Client: My target is a superoxide dismutase copper/zinc binding domain-containing protein from Clupeocephala, possibly just one domain: INMKLVSTLGSWFGPGVSTGQIQFYQSVPNGPTNISVSLSNLNAMAGGYHVHILPIKPNSSEPCSAANIRGHYNPLSVNITLSPPPGNGTVDQYEIGDISGKFGLLTGLNQAQELYRDSNLPLTGPHSIVGRSVVIHYSNGFGFLCMHLHRKNGVLNILNFTI

My starting nanobody is: AVQLQASGGGFVQPGGSLRLSCAASGFTLSLLTMGWFRQAPGKEREFVSAIIWSRGTTYYADSVKGRFTISRDNSKNTVYLQMNSLRAEDTATYYCAASEFSNHGRQDDYDYWGQGTQVTVSS

A model of the two together, with the target as the first chain:
Amino acid sequence: INMKLVSTLGSWFGPGVSTGQIQFYQSVPNGPTNISVSLSNLNAMAGGYHVHILPIKPNSSEPCSAANIRGHYNPLSVNITLSPPPGNGTVDQYEIGDISGKFGLLTGLNQAQELYRDSNLPLTGPHSIVGRSVVIHYSNGFGFLCMHLHRKNGVLNILNFTI
Amino acid sequence: AVQLQASGGGFVQPGGSLRLSCAASGFTLSLLTMGWFRQAPGKEREFVSAIIWSRGTTYYADSVKGRFTISRDNSKNTVYLQMNSLRAEDTATYYCAASEFSNHGRQDDYDYWGQGTQVTVSS
């Protein structure tokens, strides 16, 4: 059985020494997407975080800017002025890519270790997030950190499976 | 199997206080979220409060902000709901809930449920 895994990899573009990854995977075919957030050394700089439309182009002077990776991924054209405050609504009330809207901001945190279940974030099909990017924003909304989203195809090895 | 035991309910006059407890046992996986819901007769069960176990982030329904405080005791695997300035509309059965995920505000975010404890606020 091939597990669909989409993940950030390597070092984040942006200032500072932040580390970690955001991983997206489905435990069952066509089931909800699990989102594993493992971030360190945010130094209370972060606010919201979102999937953005494009991957990061090489050699950009501003890799996390809208000019490089376009805006928030919102293929269903959700009207964000009608979205509830972060963490207070159902996943369908936010842009598909609006992870912090769905599950809460990173405001004030130095680290985040969370596991979310999202029934409105596809890893396949026309609205898939594969090949796009994730941006972690400053509290003022400008891009802080960003990274490509890569597909990782794998088979769970029961002997090496740990959670 | 995971067991959630809620306690601390009772009768109280308006303006009074109660402290609810919920002890978790029997789990083999980490519980990442614990919370409280309530249900008055003839009404839907509604979210009251939740705490994300990993770092203590707390969430409250607007109707209880400033009056209720959720807290935890890691040594006893227990969460508490301190309810101050109680009103008649707080009368309900209060249910403790827990999840293996960090999701928090909806009933179907929670995998495990306690039996409930009655809170009655009246003169």

Where does it sit?

Consultant: Mainly along the target strand from E114 to R117, which its CDR3 meets backbone to backbone. CDR3 also reaches the target loop at T90. Numbering is sequential along each chain, not an antibody scheme. All structures and outcomes here are computed, and none has been measured.

Client: What about S102→N + G105→Y in CDR3?

Consultant: Binder S102 hydrogen-bonds to target E114 and the L115 backbone and lies against Y116, while G105 has no stable contact. The mutant ranks better and is carried forward. N102 keeps the backbone bonds but loses the E114 bond. Y105 rests on target N88, G89 and T90, and binder H104 reaches target G87. Covering that loop may explain the gain, though the substitutions are not separated here.

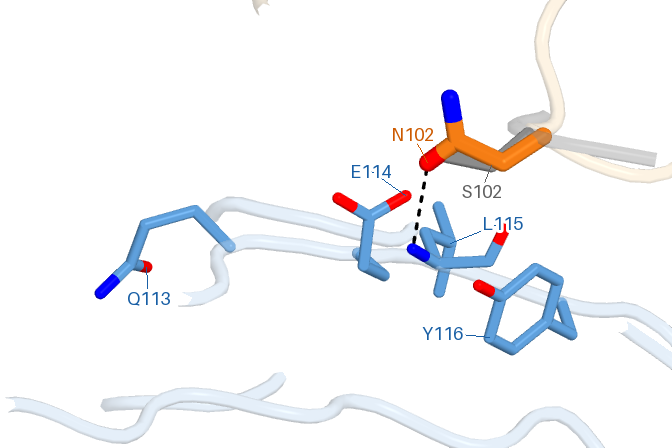
S102→N beside target Q113, E114, L115 and Y116, with the old side chain gray, the new one orange and the target blue. Each close-up shows one of several predicted models, with close polar atoms joined by dashes; some don't hold up in repeat predictions, and the text doesn't count them.

Client: Building on that, F101→Y?

Consultant: Binder F101 touches target N34, L115, Y116 and R117. Computed binding is about level, so F101 stays. Tyrosine loses N34 but keeps the other three, as a similar ring might.

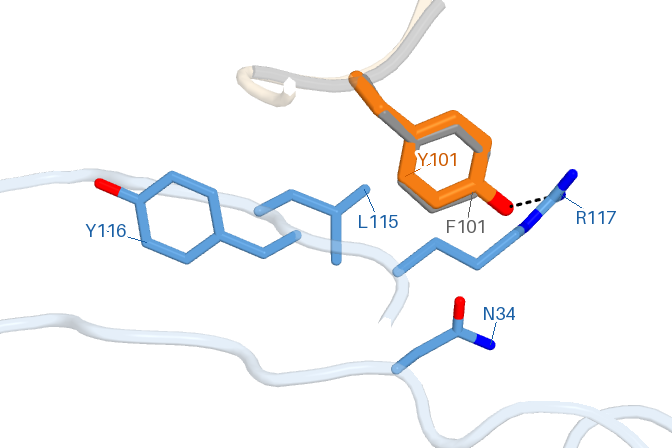
F101→Y with target N34, L115, Y116 and R117.

Client: And F101→S?

Consultant: This removes the ring from those same four residues. It ranks about the same and is not kept. Serine touches only target R117, suggesting that the ring's packing is dispensable here.

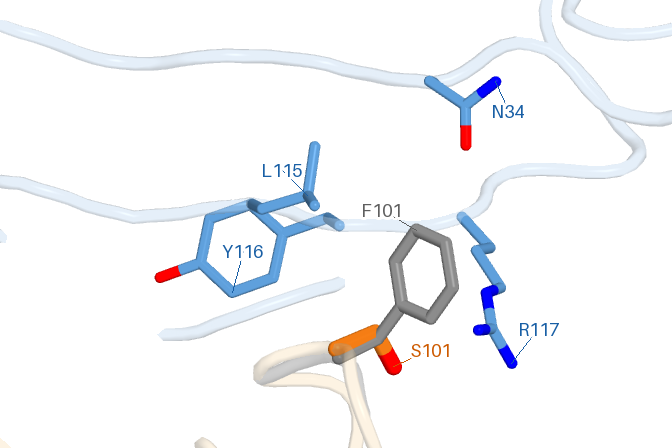
F101→S with target N34, L115, Y116 and R117.

Client: What of F101→Q + N102→E?

Consultant: That replaces both the ring and the residue paired with target L115. It ranks far worse than the best design so far, and the nanobody cannot be placed reliably. Since position 101 tolerates serine, I suspect repulsion between the new glutamate and target E114.

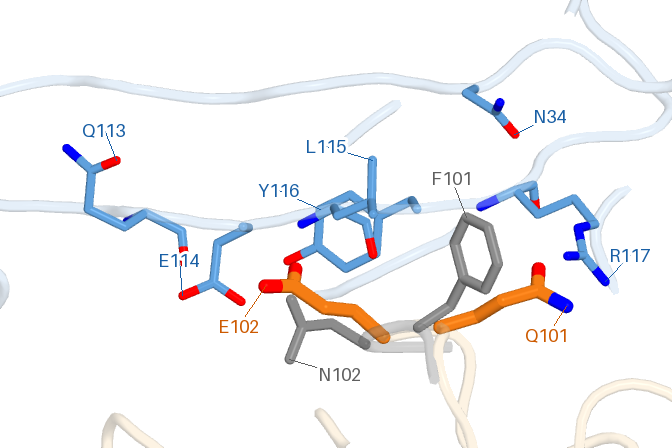
F101→Q + N102→E laid onto the earlier pose, with target N34 and Q113 through R117.

Client: How does R106→Q fare?

Consultant: Binder R106 lies against target T90. The substitution is predicted to improve binding and is kept. Glutamine retains T90, binder N103 gains target F103, and binder F101 leaves target N34. A shorter, neutral side chain may let CDR3 settle more comfortably.

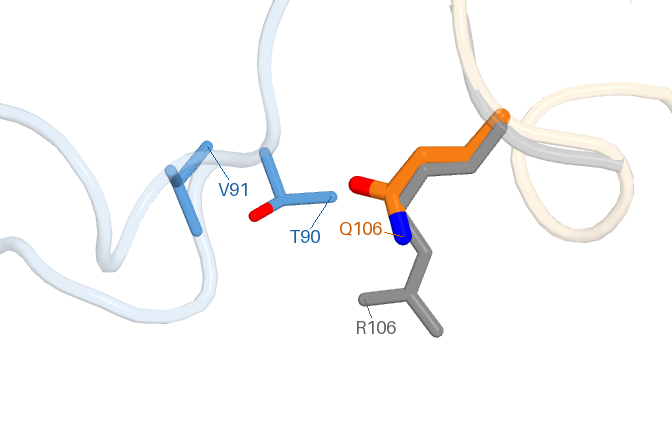
R106→Q near target T90 and V91.

Client: In CDR2, R55→M + Y59→T?

Consultant: Binder R55 touches target L109 and forms a salt bridge with E114, while Y59 grazes target F103 and G104. Computed binding goes down sharply. Methionine only brushes E114, threonine has no stable contact, and CDR3 loses target G87 and G89. Losing the charge pair is a plausible cause, but losing the tyrosine may matter too.

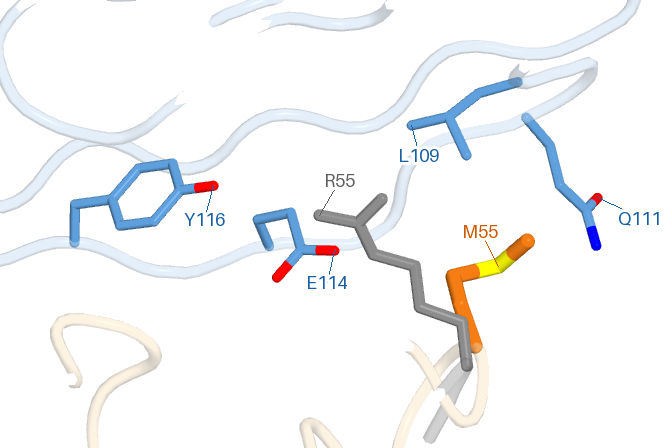
R55→M with target L109, Q111, E114 and Y116.

Client: Back in CDR3, H104→N?

Consultant: Binder H104 sits on target G87 and hydrogen-bonds to its backbone. The mutant is inferior by the score. Asparagine makes no lasting contact, probably because it is too short to reach that loop.

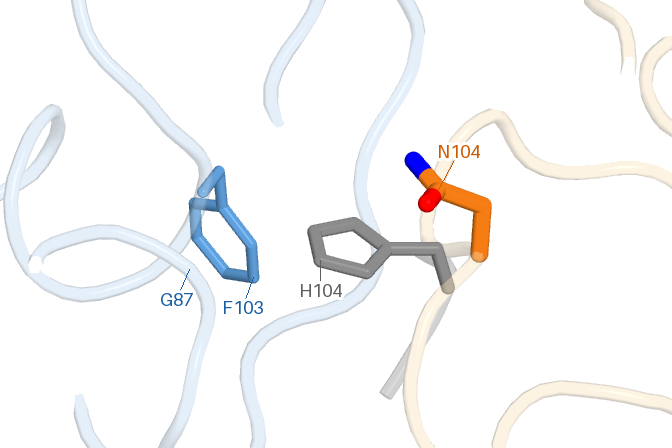
H104→N near target G87 and F103.

Client: What about L29→S + L32→R in CDR1?

Consultant: Binder L29 has no stable contact, and L32 by now only skims target L115. The mutant ranks better and becomes the best design so far. R32 lies against L115, while S29 stays off the target. Arginine's long stem may supply the packing, although a contribution from serine cannot be excluded.

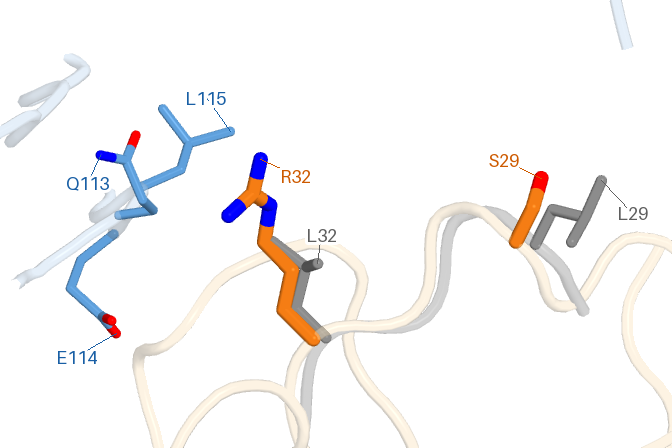
L29→S + L32→R with target Q113, E114 and L115.

Client: And T57→S + D108→S?

Consultant: Binder T57, in CDR2, makes no regular contact, and D108, in CDR3, grazes target R117. The ranking is essentially unchanged, so the pair is not kept. The serines engage no more than their predecessors, which suggests peripheral positions.

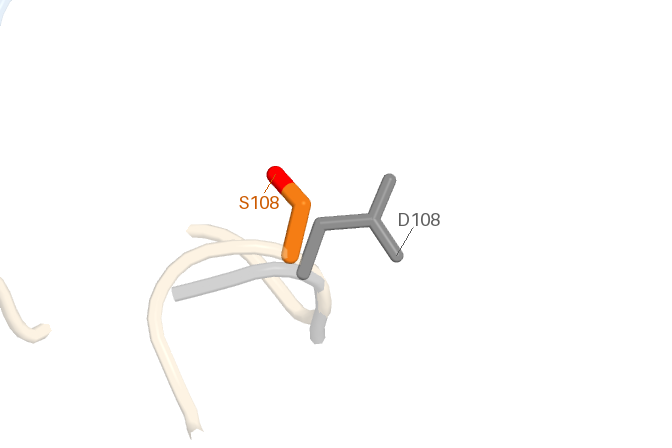
D108→S, with no target residue close enough to draw.

Client: What happens with S54→W + N103→M?

Consultant: Binder S54, in CDR2, brushes target E114. Binder N103 touches target F103, Y116 and R117 and hydrogen-bonds to the R117 backbone. The pair is predicted to impair binding greatly. Tryptophan adds contacts from target A112 to E114, including hydrogen bonds, while methionine keeps its neighbors but loses the backbone bond. That bond may outweigh the added surface, or the bulky tryptophan may fit poorly.

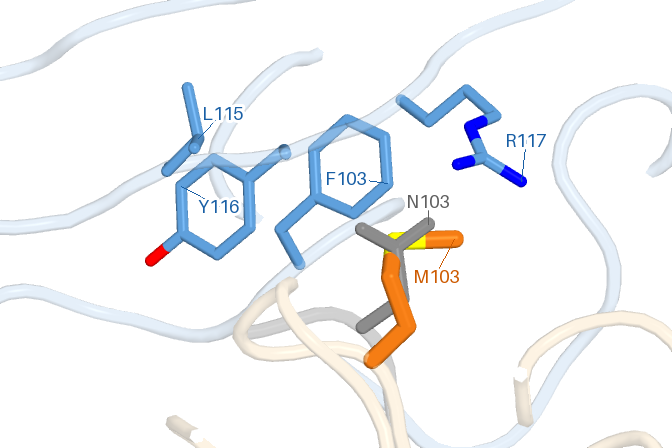
N103→M among target F103, L115, Y116 and R117.

Client: How about D109→L?

Consultant: Binder D109, in CDR3, has only glancing contact with target R117. Computed binding goes down. Leucine settles against R117, but binder N103, Y105 and Q106 lose their packing with target F103, N88 and T90, respectively. The new contact seems to draw CDR3 away from more useful ones.

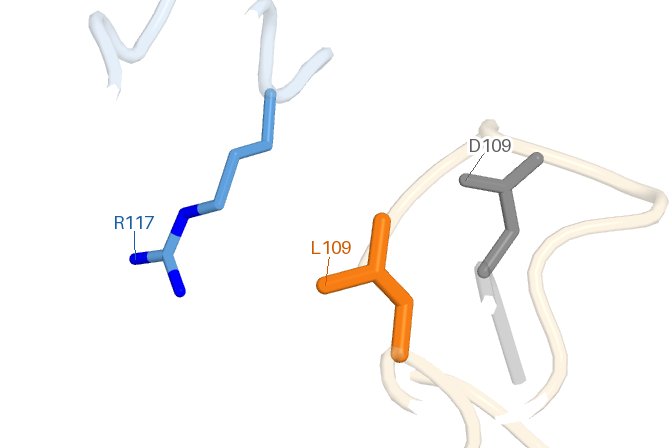
D109→L beside target R117.

Client: And F27→N + R32→W + F101→S?

Consultant: Binder F27, in CDR1, has no stable contact, R32 touches target L115, and F101 spans L115 to R117. The mutant is far inferior by the score. N27 stays off the target, W32 merely grazes Q113, and S101 keeps only R117. F101→S alone is neutral in an earlier design, so the cause may be either other substitution, or uncovering L115 at two positions at once.

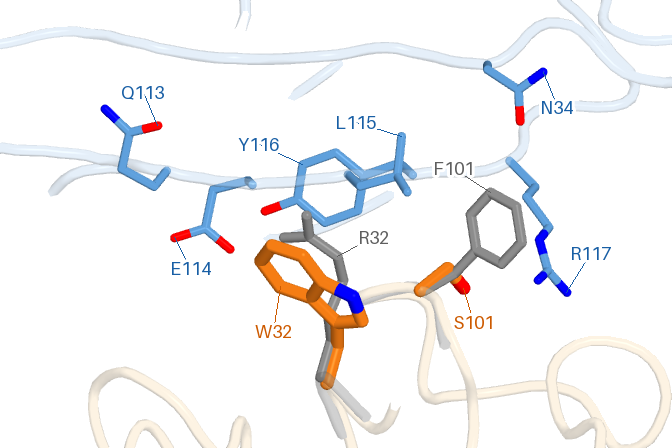
R32→W + F101→S with target N34 and Q113 through R117.

Client: What of E100→T + D108→S + D111→E?

Consultant: In CDR3, E100 skims target L115, D108 skims R117, and D111 forms a salt bridge with R117. Computed binding goes up, and all three are carried forward. T100 still skims L115, S108 and E111 make no stable contact, and the backbone of binder framework residue Y60 gains a hydrogen bond to target N88. The local contacts do not explain the gain, but that salt bridge appears dispensable.

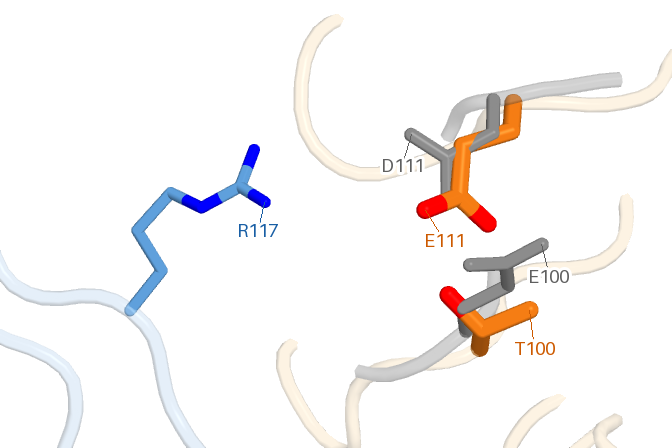
E100→T + D111→E with target R117.

Client: How does Y59→T + N102→Y do?

Consultant: Binder Y59 now rests on target G87 and G104 and hydrogen-bonds to the F103 backbone. N102 bonds to target E114 and the L115 backbone. The mutant ranks far worse, with no trustworthy placement. Tyrosine may crowd the strand pairing, but Y59→T appears in another steep drop too, so either could be responsible.

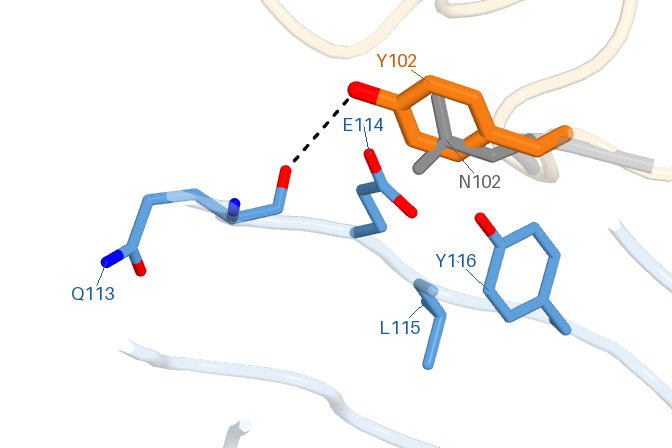
N102→Y with target Q113, E114, L115 and Y116.

Client: And the reversion N102→S?

Consultant: Besides making those bonds, binder N102 lies against target E114 and Y116. Computed binding holds about steady, and N102 stays. Serine makes the same contacts, so either small polar residue seems to fit. This hints that G105→Y drives the gain in the first mutant, though the background now differs.

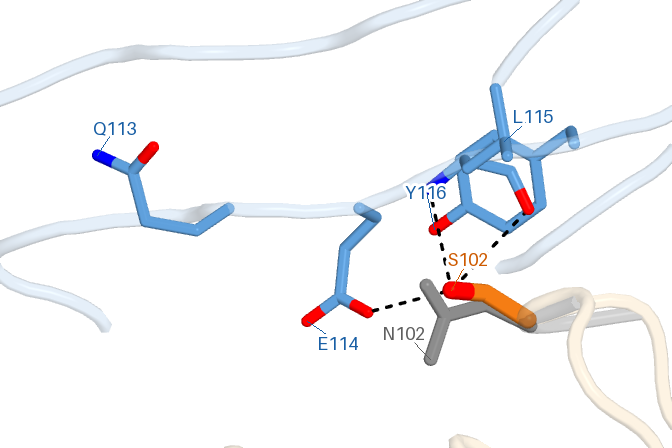
N102→S with target Q113, E114, L115 and Y116.

Client: Which design is best overall?

Consultant: The one carrying L29→S + L32→R + E100→T + S102→N + G105→Y + R106→Q + D108→S + D111→E. It ranks far better than the start, and its interface is predicted with confidence. Its sequence is: AVQLQASGGGFVQPGGSLRLSCAASGFTSSLRTMGWFRQAPGKEREFVSAIIWSRGTTYYADSVKGRFTISRDNSKNTVYLQMNSLRAEDTATYYCAASTFNNHYQQSDYEYWGQGTQVTVSS

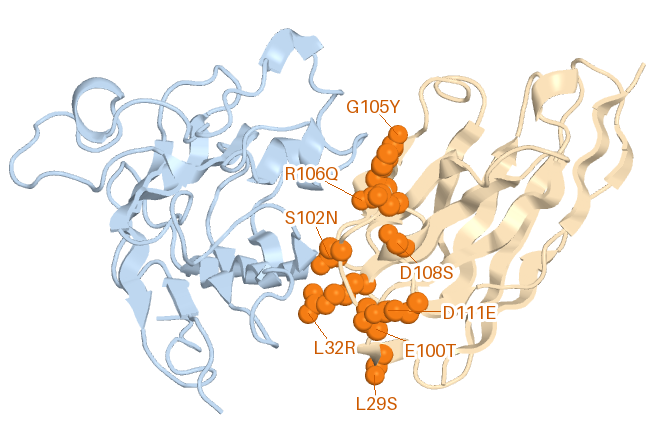
The final complex, with the target pale blue, the binder pale orange and the substituted side chains as orange spheres.

Client: So what does this target want from a binder?

Consultant: The predictions favor hydrogen bonds to the target's backbone in two places. Along the strand, they favor a small polar residue, serine or asparagine, at binder 102 against target L115, and asparagine at 103 against R117. At the target's G87 to T90 loop, they favor binder histidine at 104, tyrosine at 105, and glutamine over arginine at 106.

Around this core, they favor binder R32 on target L115, R55 paired with target E114, and Y59 beside target F103 and G104, although none of these is changed alone. Binder 101 tolerates tyrosine or serine as a single substitution, and the salt bridge to target R117 seems optional.

They disfavor asparagine at binder 104 and leucine at 109. Judging only from combined substitutions, they also disfavor acidic or bulky residues at 102, methionine at 55 or 103, threonine at 59, and tryptophan at 32 or 54. Extra packing does not appear to pay when it costs a backbone bond or contact with the loop.